Engineer: The target is the DUF1330 domain-containing protein from an Aliiglaciecola species: MRKENKMTQQHPVHVLAQLRIEDKETFMEHYIKPLQRINSRHEVEVVSASFDIDVIEGDAHHNMTAILKFPSRQVFDAWYADDEYQPLIKIRKRLSDPKTASLICINPGMEVQQDAN

The starting nanobody, numbered sequentially, is: DVQLVESGGGLVQAGGSLRVSCAASGRIFLYIAMGWFRQAPGKEREFVAAISLRGGSTYYADSVKGRFTISRDSAKNTVYLQMNSLKPEDTAVYYCAAFYFVLDPKKLKADEVSYWGQGTQVTVSS

Predicted structure:
Amino acid sequence: MRKENKMTQQHPVHVLAQLRIEDKETFMEHYIKPLQRINSRHEVEVVSASFDIDVIEGDAHHNMTAILKFPSRQVFDAWYADDEYQPLIKIRKRLSDPKTASLICINPGMEVQQDAN
Amino acid sequence: DVQLVESGGGLVQAGGSLRVSCAASGRIFLYIAMGWFRQAPGKEREFVAAISLRGGSTYYADSVKGRFTISRDSAKNTVYLQMNSLKPEDTAVYYCAAFYFVLDPKKLKADEVSYWGQGTQVTVSS
């Protein structure tokens, strides 16, 4: 098989976090600020992150949304498994509403066939 | 892992104009916004302007809205603050700032800044 880890590493993945955080000051101080150091040793891009969310359609119970981009699933897996990130995951879960919180990895999809010419 | 270098400060007459620049290097992709704060003698740092590094949305303090314009050259990773109709009360050290995360883009605070530049002095004479 010729399609191996190199092709997987060339396919970016996106991660969507949707959280309800009431104690924003503790979230910033005890989760976001320490996370910067962990992110600095991984190839993670913060595409968007905000508490300023407008609901266009439907009901949304989250007050924070973040979109991250990783160059491959393997890089995301390494970031999520980082030993120094593990205590931060516990803090994030403690500070967020477990009934509405989600962290999903959006794997590469099929290319939409569109004639751009 | 980001270095921010300000330039373009100086002395200018009231009513005049000045442009300050902030060149960013390093892992800039970790940050979602850059902006400017200023600190006059005896005062705390106050927000001036910010720009999103993704969509280019801009935000201004009320005291500078209409007079100052923030812009970005993404090819150079440089953010500019064009300051027009300068007043003596604009006199301050202007600090470049990078934001990893923003709690409220309508109320940006100094304690939310992830990385600061060293500052550049702007002096507006009467």
């Amino acid at each position: 098989m010729r399609k191996e880890n190199k092709m997987t590493q060339q396919h970016p993945v996106h991660v969507l976090a949707q959280l309800r955080i009431e104690d924003k000051e503790t979230f910033m101080e005890h989760y976001i600020k320490p996370l910067q150091r962990i992110n600095s040793r991984h190839e993670v891009e913060v595409v968007s992150a905000s508490f300023d969310i407008d609901v266009i359609e439907g009901d949304a119970h989250h007050n924070m949304t973040a979109i991250l981009k990783f160059p491959s699933r393997q890089v995301f897996d390494a970031w999520y498994a980082d030993d120094e990130y593990q205590p931060l995951i516990k803090i994030r879960k403690r500070l967020s509403d477990p009934k509405t919180a989600s962290l999903i990895c959006i794997n590469p999809g099929m290319e939409v066939q569109q004639d751009a010419n | 892992d980001v270095q921010l270098v300000e330039s373009g400060g100086g002395l200018v007459q009231a009513g005049g104009s000045l442009r300050v620049s902030c060149a960013a290097s390093g892992r800039i992709f970790l940050y979602i916004a850059m902006g400017w704060f200023r600190q006059a003698p005896g005062k705390e740092r106050e927000f001036v302007a910010a720009i999103s590094l993704r969509g280019g949305s801009t935000y201004y303090a009320d005291s500078v809205k209409g007079r100052f314009t923030i812009s970005r050259d993404s090819a150079k990773n440089t953010v500019y603050l064009q300051m027009n109709s300068l007043k003596p009360e604009d006199t301050a050290v202007y600090y470049c700032a990078a934001f990893y995360f923003v709690l409220d883009p309508k109320k940006l605070k100094a304690d939310e800044v992830s990385y600061w530049g060293q500052g550049t002095q702007v002096t507006v004479s009467s």

Analyst: All structures and binding effects here are computed predictions, not measurements.

Engineer: The first variant is F29S/F101L/V102I/L103I, in the binder's CDR1 and CDR3. The starting design has no reliable placement, so the old residues have no known partners. What happens?

Analyst: Predicted affinity is higher, and this becomes the running best. S29 lies against target E45 and pairs its backbone with target V46. L101 nestles among target F27, M28, I32, A49, S50 and F51, I103 meets target K24, M28 and F51, and I102 grazes F51. Aliphatic side chains plausibly suit this largely hydrophobic patch, though no single substitution can take the credit.

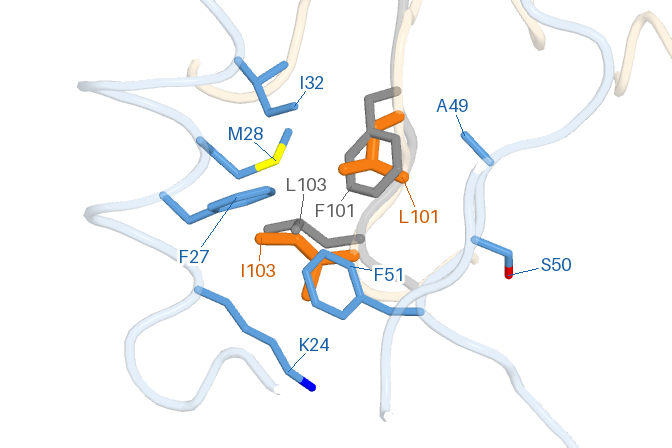
F101L and L103I beside target K24, F27, M28, I32 and F51, with old side chains gray, new ones orange and target residues blue. Each close-up shows one of several predicted models, with close polar atoms joined by dashes; a bond that most other predictions lack is treated as absent in the text.

Engineer: What about Y100G/E112D in CDR3? Y100 contacts target I32, L35, Q36 and V46 and hydrogen-bonds to N39, while E112 rests on target M28.

Analyst: The modelled interface improves, so both carry forward. G100 and D112 make only light contact, but binder L30 now reaches target S40, and binder I103 reaches target E25. Removing bulk may let the loops settle differently, although the contacts alone don't explain the gain.

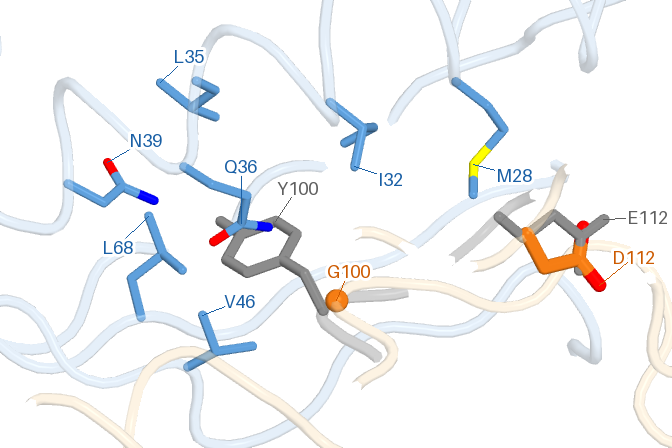
Y100G and E112D with target M28, I32, L35, Q36, N39 and V46.

Engineer: How does I102V/P105E fare? In CDR3, I102 brushes target M28 and F51, and P105 skims target D52.

Analyst: Predicted affinity is essentially unchanged, and the running best stands. V102 keeps the same light contacts, while E105 puts a negative charge near target D52. That possible repulsion may be offset by binder I32 reaching target V46 and binder L101 reaching target M64.

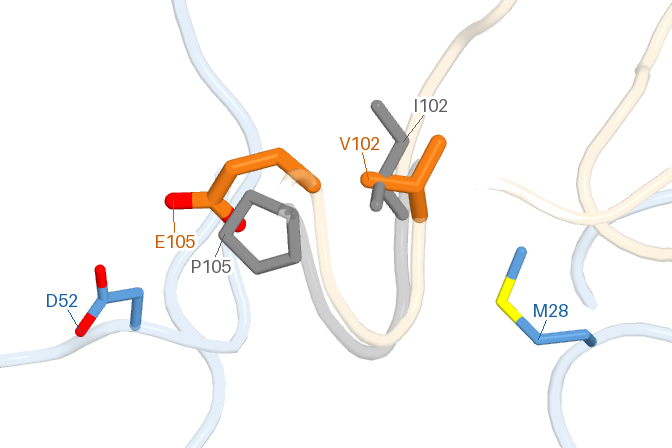
I102V and P105E with target M28 and D52.

Engineer: Next is S29D/L101I. S29 sits against target E45 with its backbone bonded to V46, and L101 occupies the patch around target M28 and F51.

Analyst: This pair gives higher predicted affinity and becomes the running best. D29 keeps serine's contacts. I101 exchanges target F27 and S50 for M64, and binder I102 gains backbone hydrogen bonds to target A49 and F51. Those bonds may outweigh the loss of a salt bridge between binder K109 and target E25.

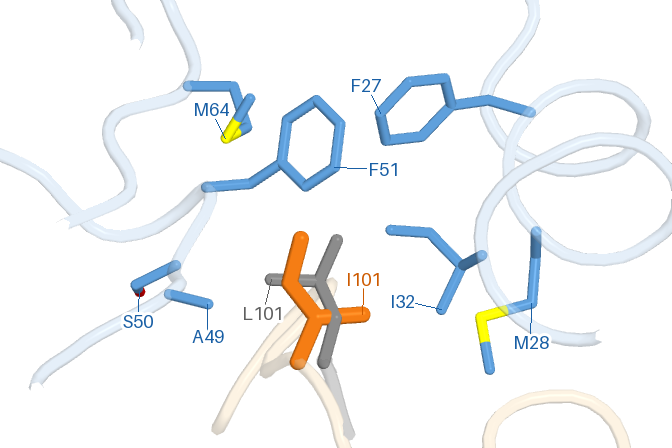
L101I among target F27, M28, I32, A49, F51 and M64.

Engineer: And D29L/I102T? D29 lies along target E45 and V46, and I102 makes those backbone bonds to target A49 and F51.

Analyst: The modelled interface deteriorates, so neither is kept. L29 preserves the old contacts, and binder R54 gains a salt bridge to target E45, but T102 loses both backbone bonds and only grazes F51. Polar threonine may hold this stretch of CDR3 less well, though leucine could contribute too.

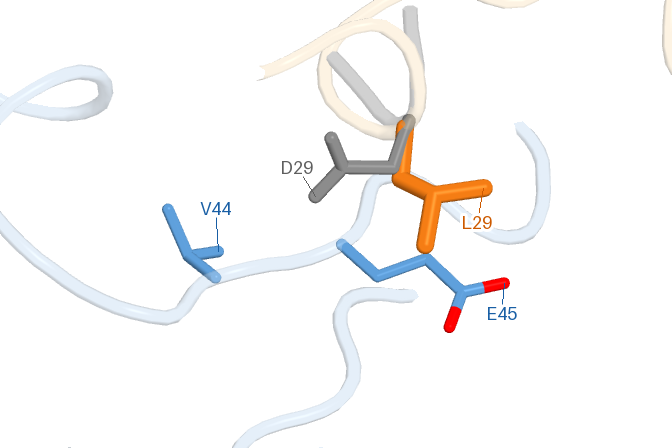
D29L beside target V44 and E45.

Engineer: What does D29S/L30S/D111S do? D29 adjoins target E45 and V46, neighbouring L30 leans on target N39, S40 and V44, and D111 in CDR3 has a backbone hydrogen bond with target K33.

Analyst: There is little change in predicted affinity, and the running best stays. S29 adds a hydrogen bond to the target V44 backbone, S30 bonds to target Q36, and S111 keeps the K33 link. However, binder R27 loses its bonds to target N39 and V44, and binder I102 its bond to target A49. Gains and losses seem to cancel.

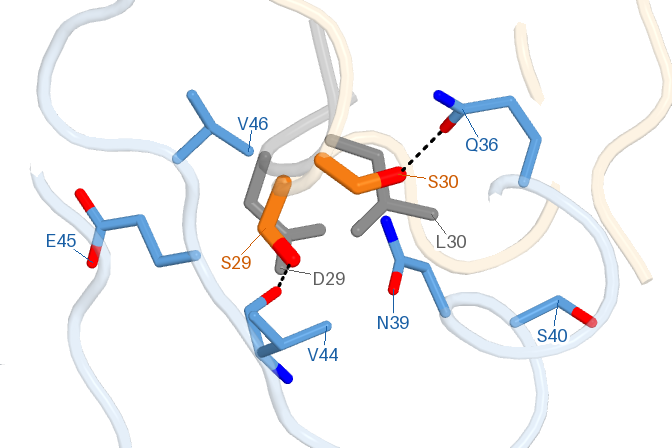
D29S and L30S with target Q36, N39, S40, V44, E45 and V46.

Engineer: Consider R27K/R54Y. R27 in CDR1 hydrogen-bonds to the target backbone at N39, S40, H42 and V44, and R54 in CDR2 does so at V46 and V47.

Analyst: Predicted affinity is far lower, and the variant is dropped. The binder can no longer be placed reliably. Arginine's guanidinium group can donate hydrogen bonds to several backbone carbonyls at once, which lysine and tyrosine probably cannot match here. Either substitution could be responsible.

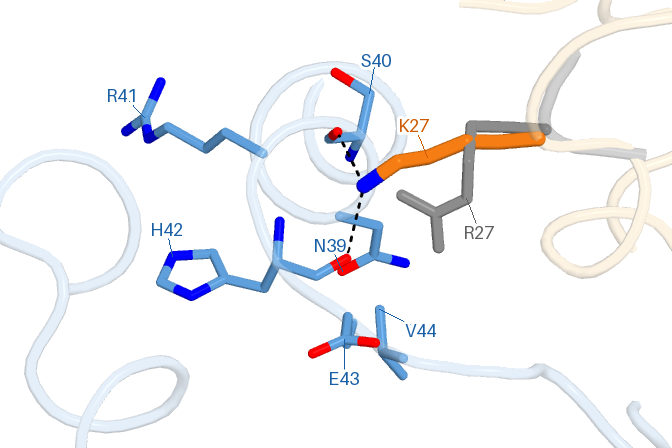
R27K near target N39, S40, H42 and V44.

Engineer: Then I101F/I102V, restoring two starting residues. I101 contacts target M28, I32, A49, F51 and M64, while I102 pairs with the target backbone.

Analyst: The modelled interface deteriorates sharply, so the running best holds. F101 adds target F27 and S50 to its neighbours, but V102 loses both backbone bonds, and binder P105 leaves target D52. Since valine at 102 is tolerated in an earlier variant, the likelier cause is the aromatic ring displacing the loop. Touching more residues need not mean fitting better.

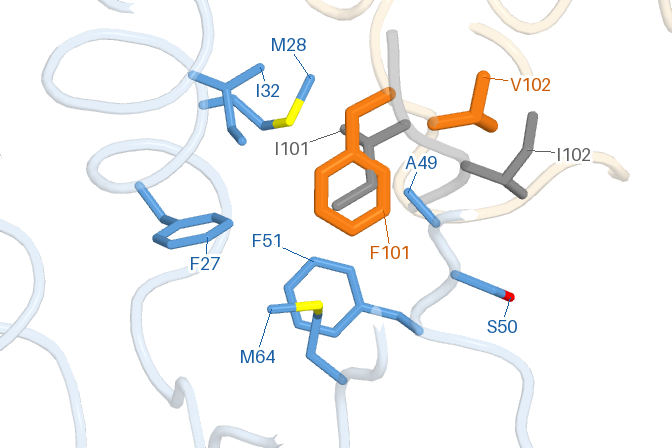
I101F and I102V with target F27, M28, I32, A49, S50 and F51.

Engineer: What comes of I32M/I103D? The binder's I32, in CDR1, rests on target V46 and S48, and I103 rests on target F51.

Analyst: A large drop in predicted affinity rules this one out, and no dependable bound arrangement emerges. Aspartate beside an aromatic ring would bring charge to a nonpolar contact, and flexible methionine may fit the target strand less snugly than isoleucine. Their effects can't be separated.

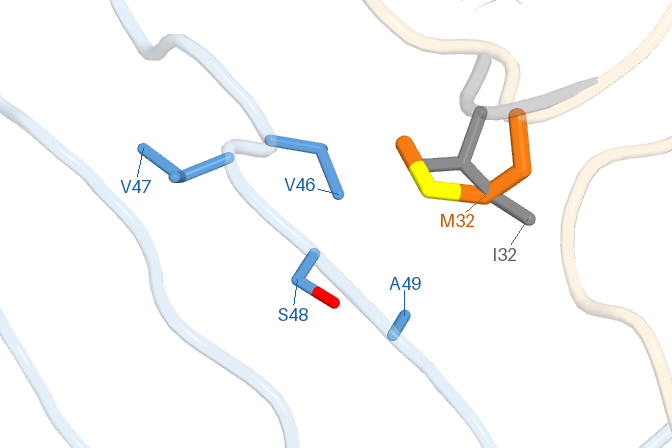
I32M beside target V46, V47, S48 and A49.

Engineer: How about R27L/D111S? R27 has its network of bonds to the target backbone from N39 to V44, and D111 its backbone link to target K33.

Analyst: Predicted affinity is lower, so this is set aside. L27 merely touches target S40, and binder D29 now sits close to the like charge of target E45. S111 keeps its link and also appears in a neutral variant, which points toward arginine's lost hydrogen bonds as the cost.

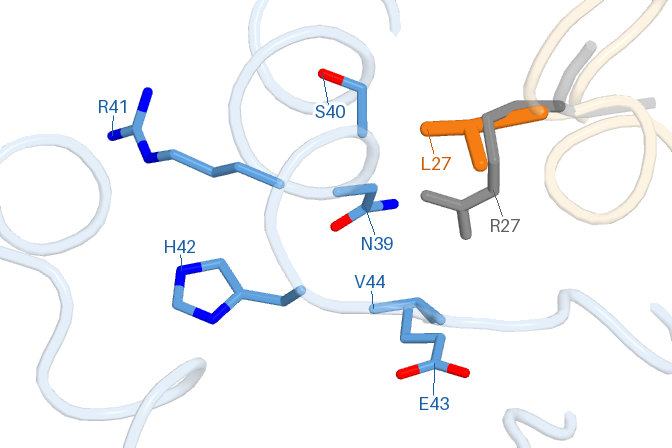
R27L near target N39, S40, H42 and V44.

Engineer: Now D29E/G100R/I102L. D29 runs along target E45 and V46, G100 lightly meets target Q36, V46 and A49, and I102 bonds to the backbone of target A49 and F51.

Analyst: The modelled interface deteriorates severely, with no trustworthy placement, and nothing carries forward. Arginine may be too large for the space at 100 now that the loops have settled around glycine. A longer acid near target E45, or altered branching at 102, could also matter.

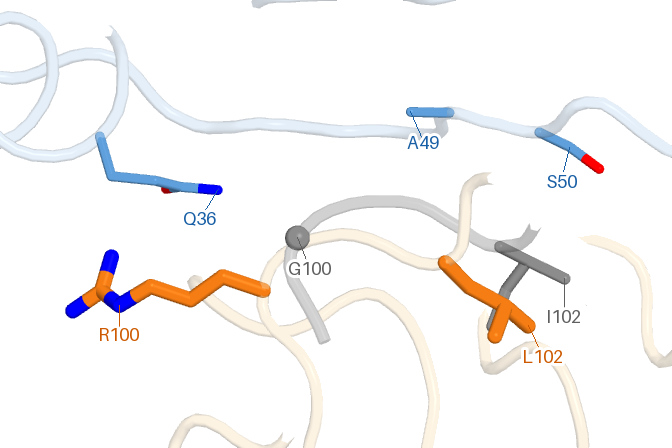
G100R and I102L with target Q36, A49 and S50.

Engineer: What of L30I/G100S/D111Q? L30 contacts target N39, S40 and V44, G100 sits just off target Q36, and D111 links to target K33.

Analyst: Predicted affinity stays about level, as does the choice of running best. I30 keeps target N39 and S40, S100 hydrogen-bonds to target Q36, and Q111 retains the backbone link. Binder R27 loses its bond to target S40, and binder Y31 its contact with target Q36. Position 100 apparently has room for a small polar group, and 111 seems indifferent to these side chains.

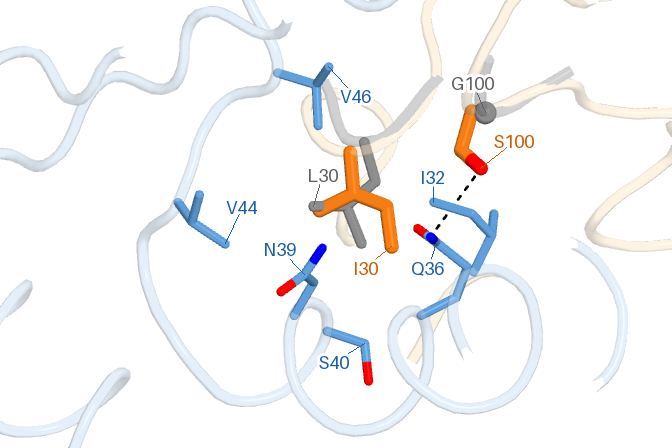
L30I and G100S with target Q36, N39, S40, V44 and V46.

Engineer: And I101Y/I103Y/D112F? I101 sits in the hydrophobic patch, I103 touches target F51, and D112 brushes target M28.

Analyst: Predicted affinity is much lower, and the variant is discarded with its position on the target unresolved. Three aromatic rings probably crowd this part of CDR3. That agrees with the result for phenylalanine at 101, without singling out that position.

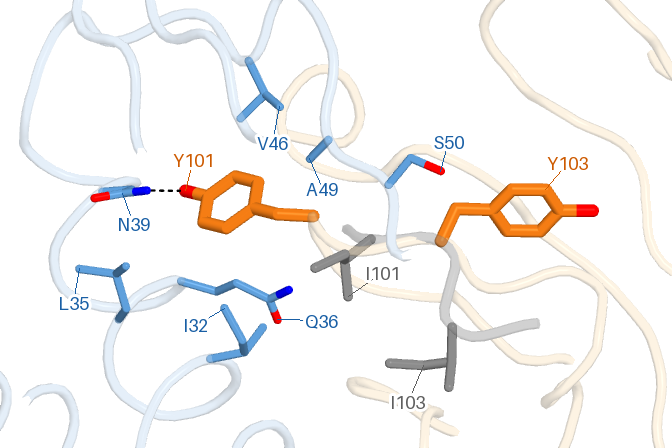
I101Y and I103Y with target I32, L35, Q36, V46, A49 and S50.

Engineer: What happens with D29S/L30S/I101L? D29 adjoins target E45 and V46, L30 leans on target N39, S40 and V44, and I101 reaches target M64 within the patch.

Analyst: The modelled interface improves, making this the running best. S29 bonds to the target V44 backbone, S30 bonds to target Q36, and L101 regains target F27 and S50. Binder R27 keeps a bond to target H42 while shifting against H42 and E43, and binder I102 loses its bond to target A49.

Only L30S distinguishes this design from the running best after Y100G/E112D, so serine earns credit in that background, plausibly by suiting the polar helix face. The same two serines bring no gain alongside I101 and S111, so context matters.

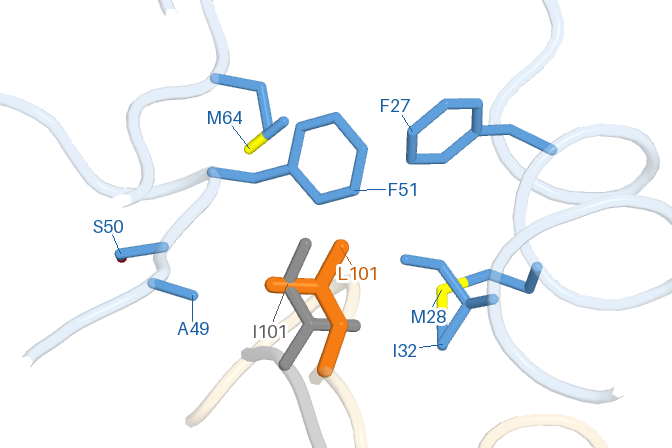
I101L among target F27, M28, I32, A49, S50, F51 and M64.

Engineer: How does R27K/I102Y/S114Y compare? R27 bonds to the target H42 backbone, I102 grazes target M28 and F51, and S114 in CDR3 skims target I32, K33 and Q36.

Analyst: It has far lower predicted affinity and no credible placement, so it isn't kept. Lysine may again be a poor stand-in for arginine, but the tyrosines could equally be at fault. A light contact doesn't imply room for a ring.

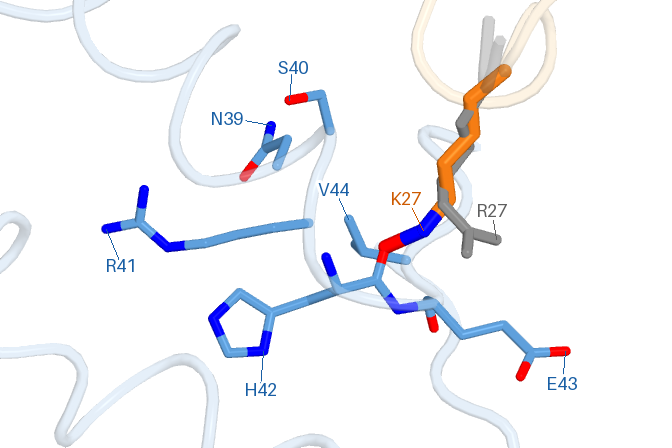
R27K beside target N39, S40, H42, E43 and V44.

Engineer: Then S30L/L101Y/S114F? S30 hydrogen-bonds to target Q36, L101 fills the hydrophobic patch, and S114 lies at the target helix.

Analyst: The modelled interface deteriorates greatly, leaving the running best in place and no reliable contacts to inspect. Leucine at 30 cannot make serine's bond, but earlier designs accommodate it. The rings are likelier causes, particularly a bulky tyrosine with its polar hydroxyl at 101.

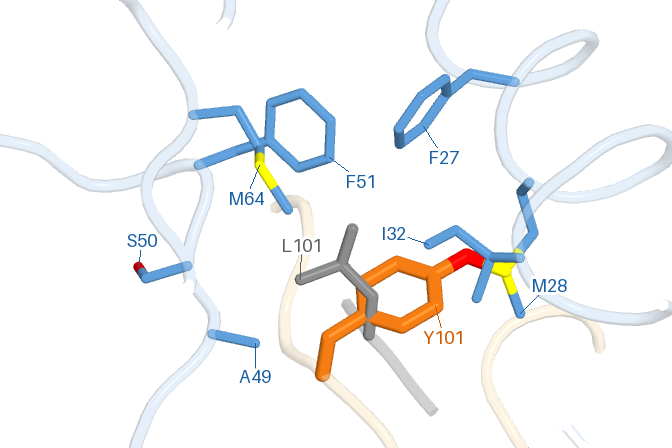
L101Y among target F27, M28, I32, A49, S50 and F51.

Engineer: What about S29I/P105Q/D112Y? S29 bonds to target V44 and V46, P105 rests on target D52, and D112 on target M28.

Analyst: Predicted affinity falls steeply, and this variant is not retained. No convincing complex forms in the prediction. Isoleucine removes a hydrogen-bonding hydroxyl, glutamine may loosen CDR3, and tyrosine may crowd target M28. Earlier designs stay docked without S29 or P105, which casts some suspicion on the ring at 112.

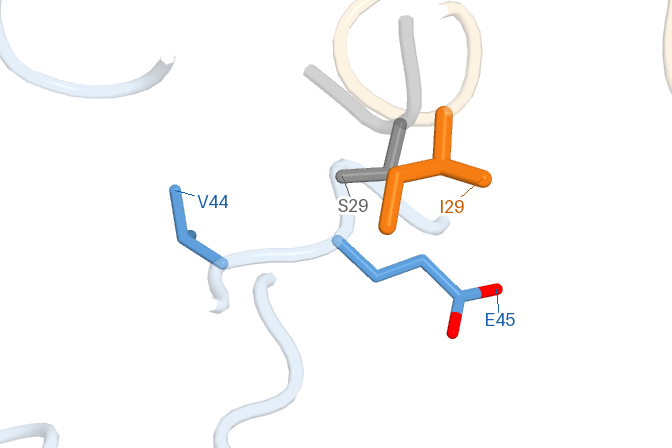
S29I beside target V44 and E45.

Engineer: That is the last variant. Which design is best overall?

Analyst: The one from D29S/L30S/I101L, which carries F29S/L30S/Y100G/F101L/V102I/L103I/E112D relative to the start. Its predicted affinity is far higher than the starting design's, and its interface is confidently modelled. The sequence is: DVQLVESGGGLVQAGGSLRVSCAASGRISSYIAMGWFRQAPGKEREFVAAISLRGGSTYYADSVKGRFTISRDSAKNTVYLQMNSLKPEDTAVYYCAAFGLIIDPKKLKADDVSYWGQGTQVTVSS

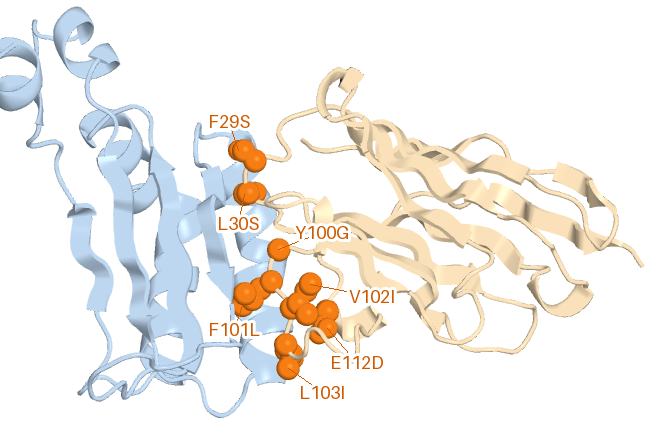
The whole final complex, with the target pale blue, the binder pale orange and side chains that differ from the start as orange spheres.

Engineer: So what does this target want from a binder?

Analyst: The predictions favor a mid-sized aliphatic residue at binder position 101, leucine in the best design, set among target F27, M28, I32, A49 and F51. Isoleucines at 102 and 103 accompany it, with 103 against target K24, E25 and M28. Position 100 does well small, while P105 and D112 meet target D52 and M28.

In CDR1, they favor serine at 29, bonding to the backbone of target V44 and V46, and serine at 30, bonding to target Q36. Binder Y31 and I32 add contacts with target Q36 and V46. Arginines at 27 and 54 supply hydrogen bonds to the target backbone at H42 and V46.

The predictions argue against replacing those arginines, putting charge at 103, or introducing aromatic rings at 101 to 103, 112 or 114. These cautions come from combined substitutions, so each is an inference about which one does the harm.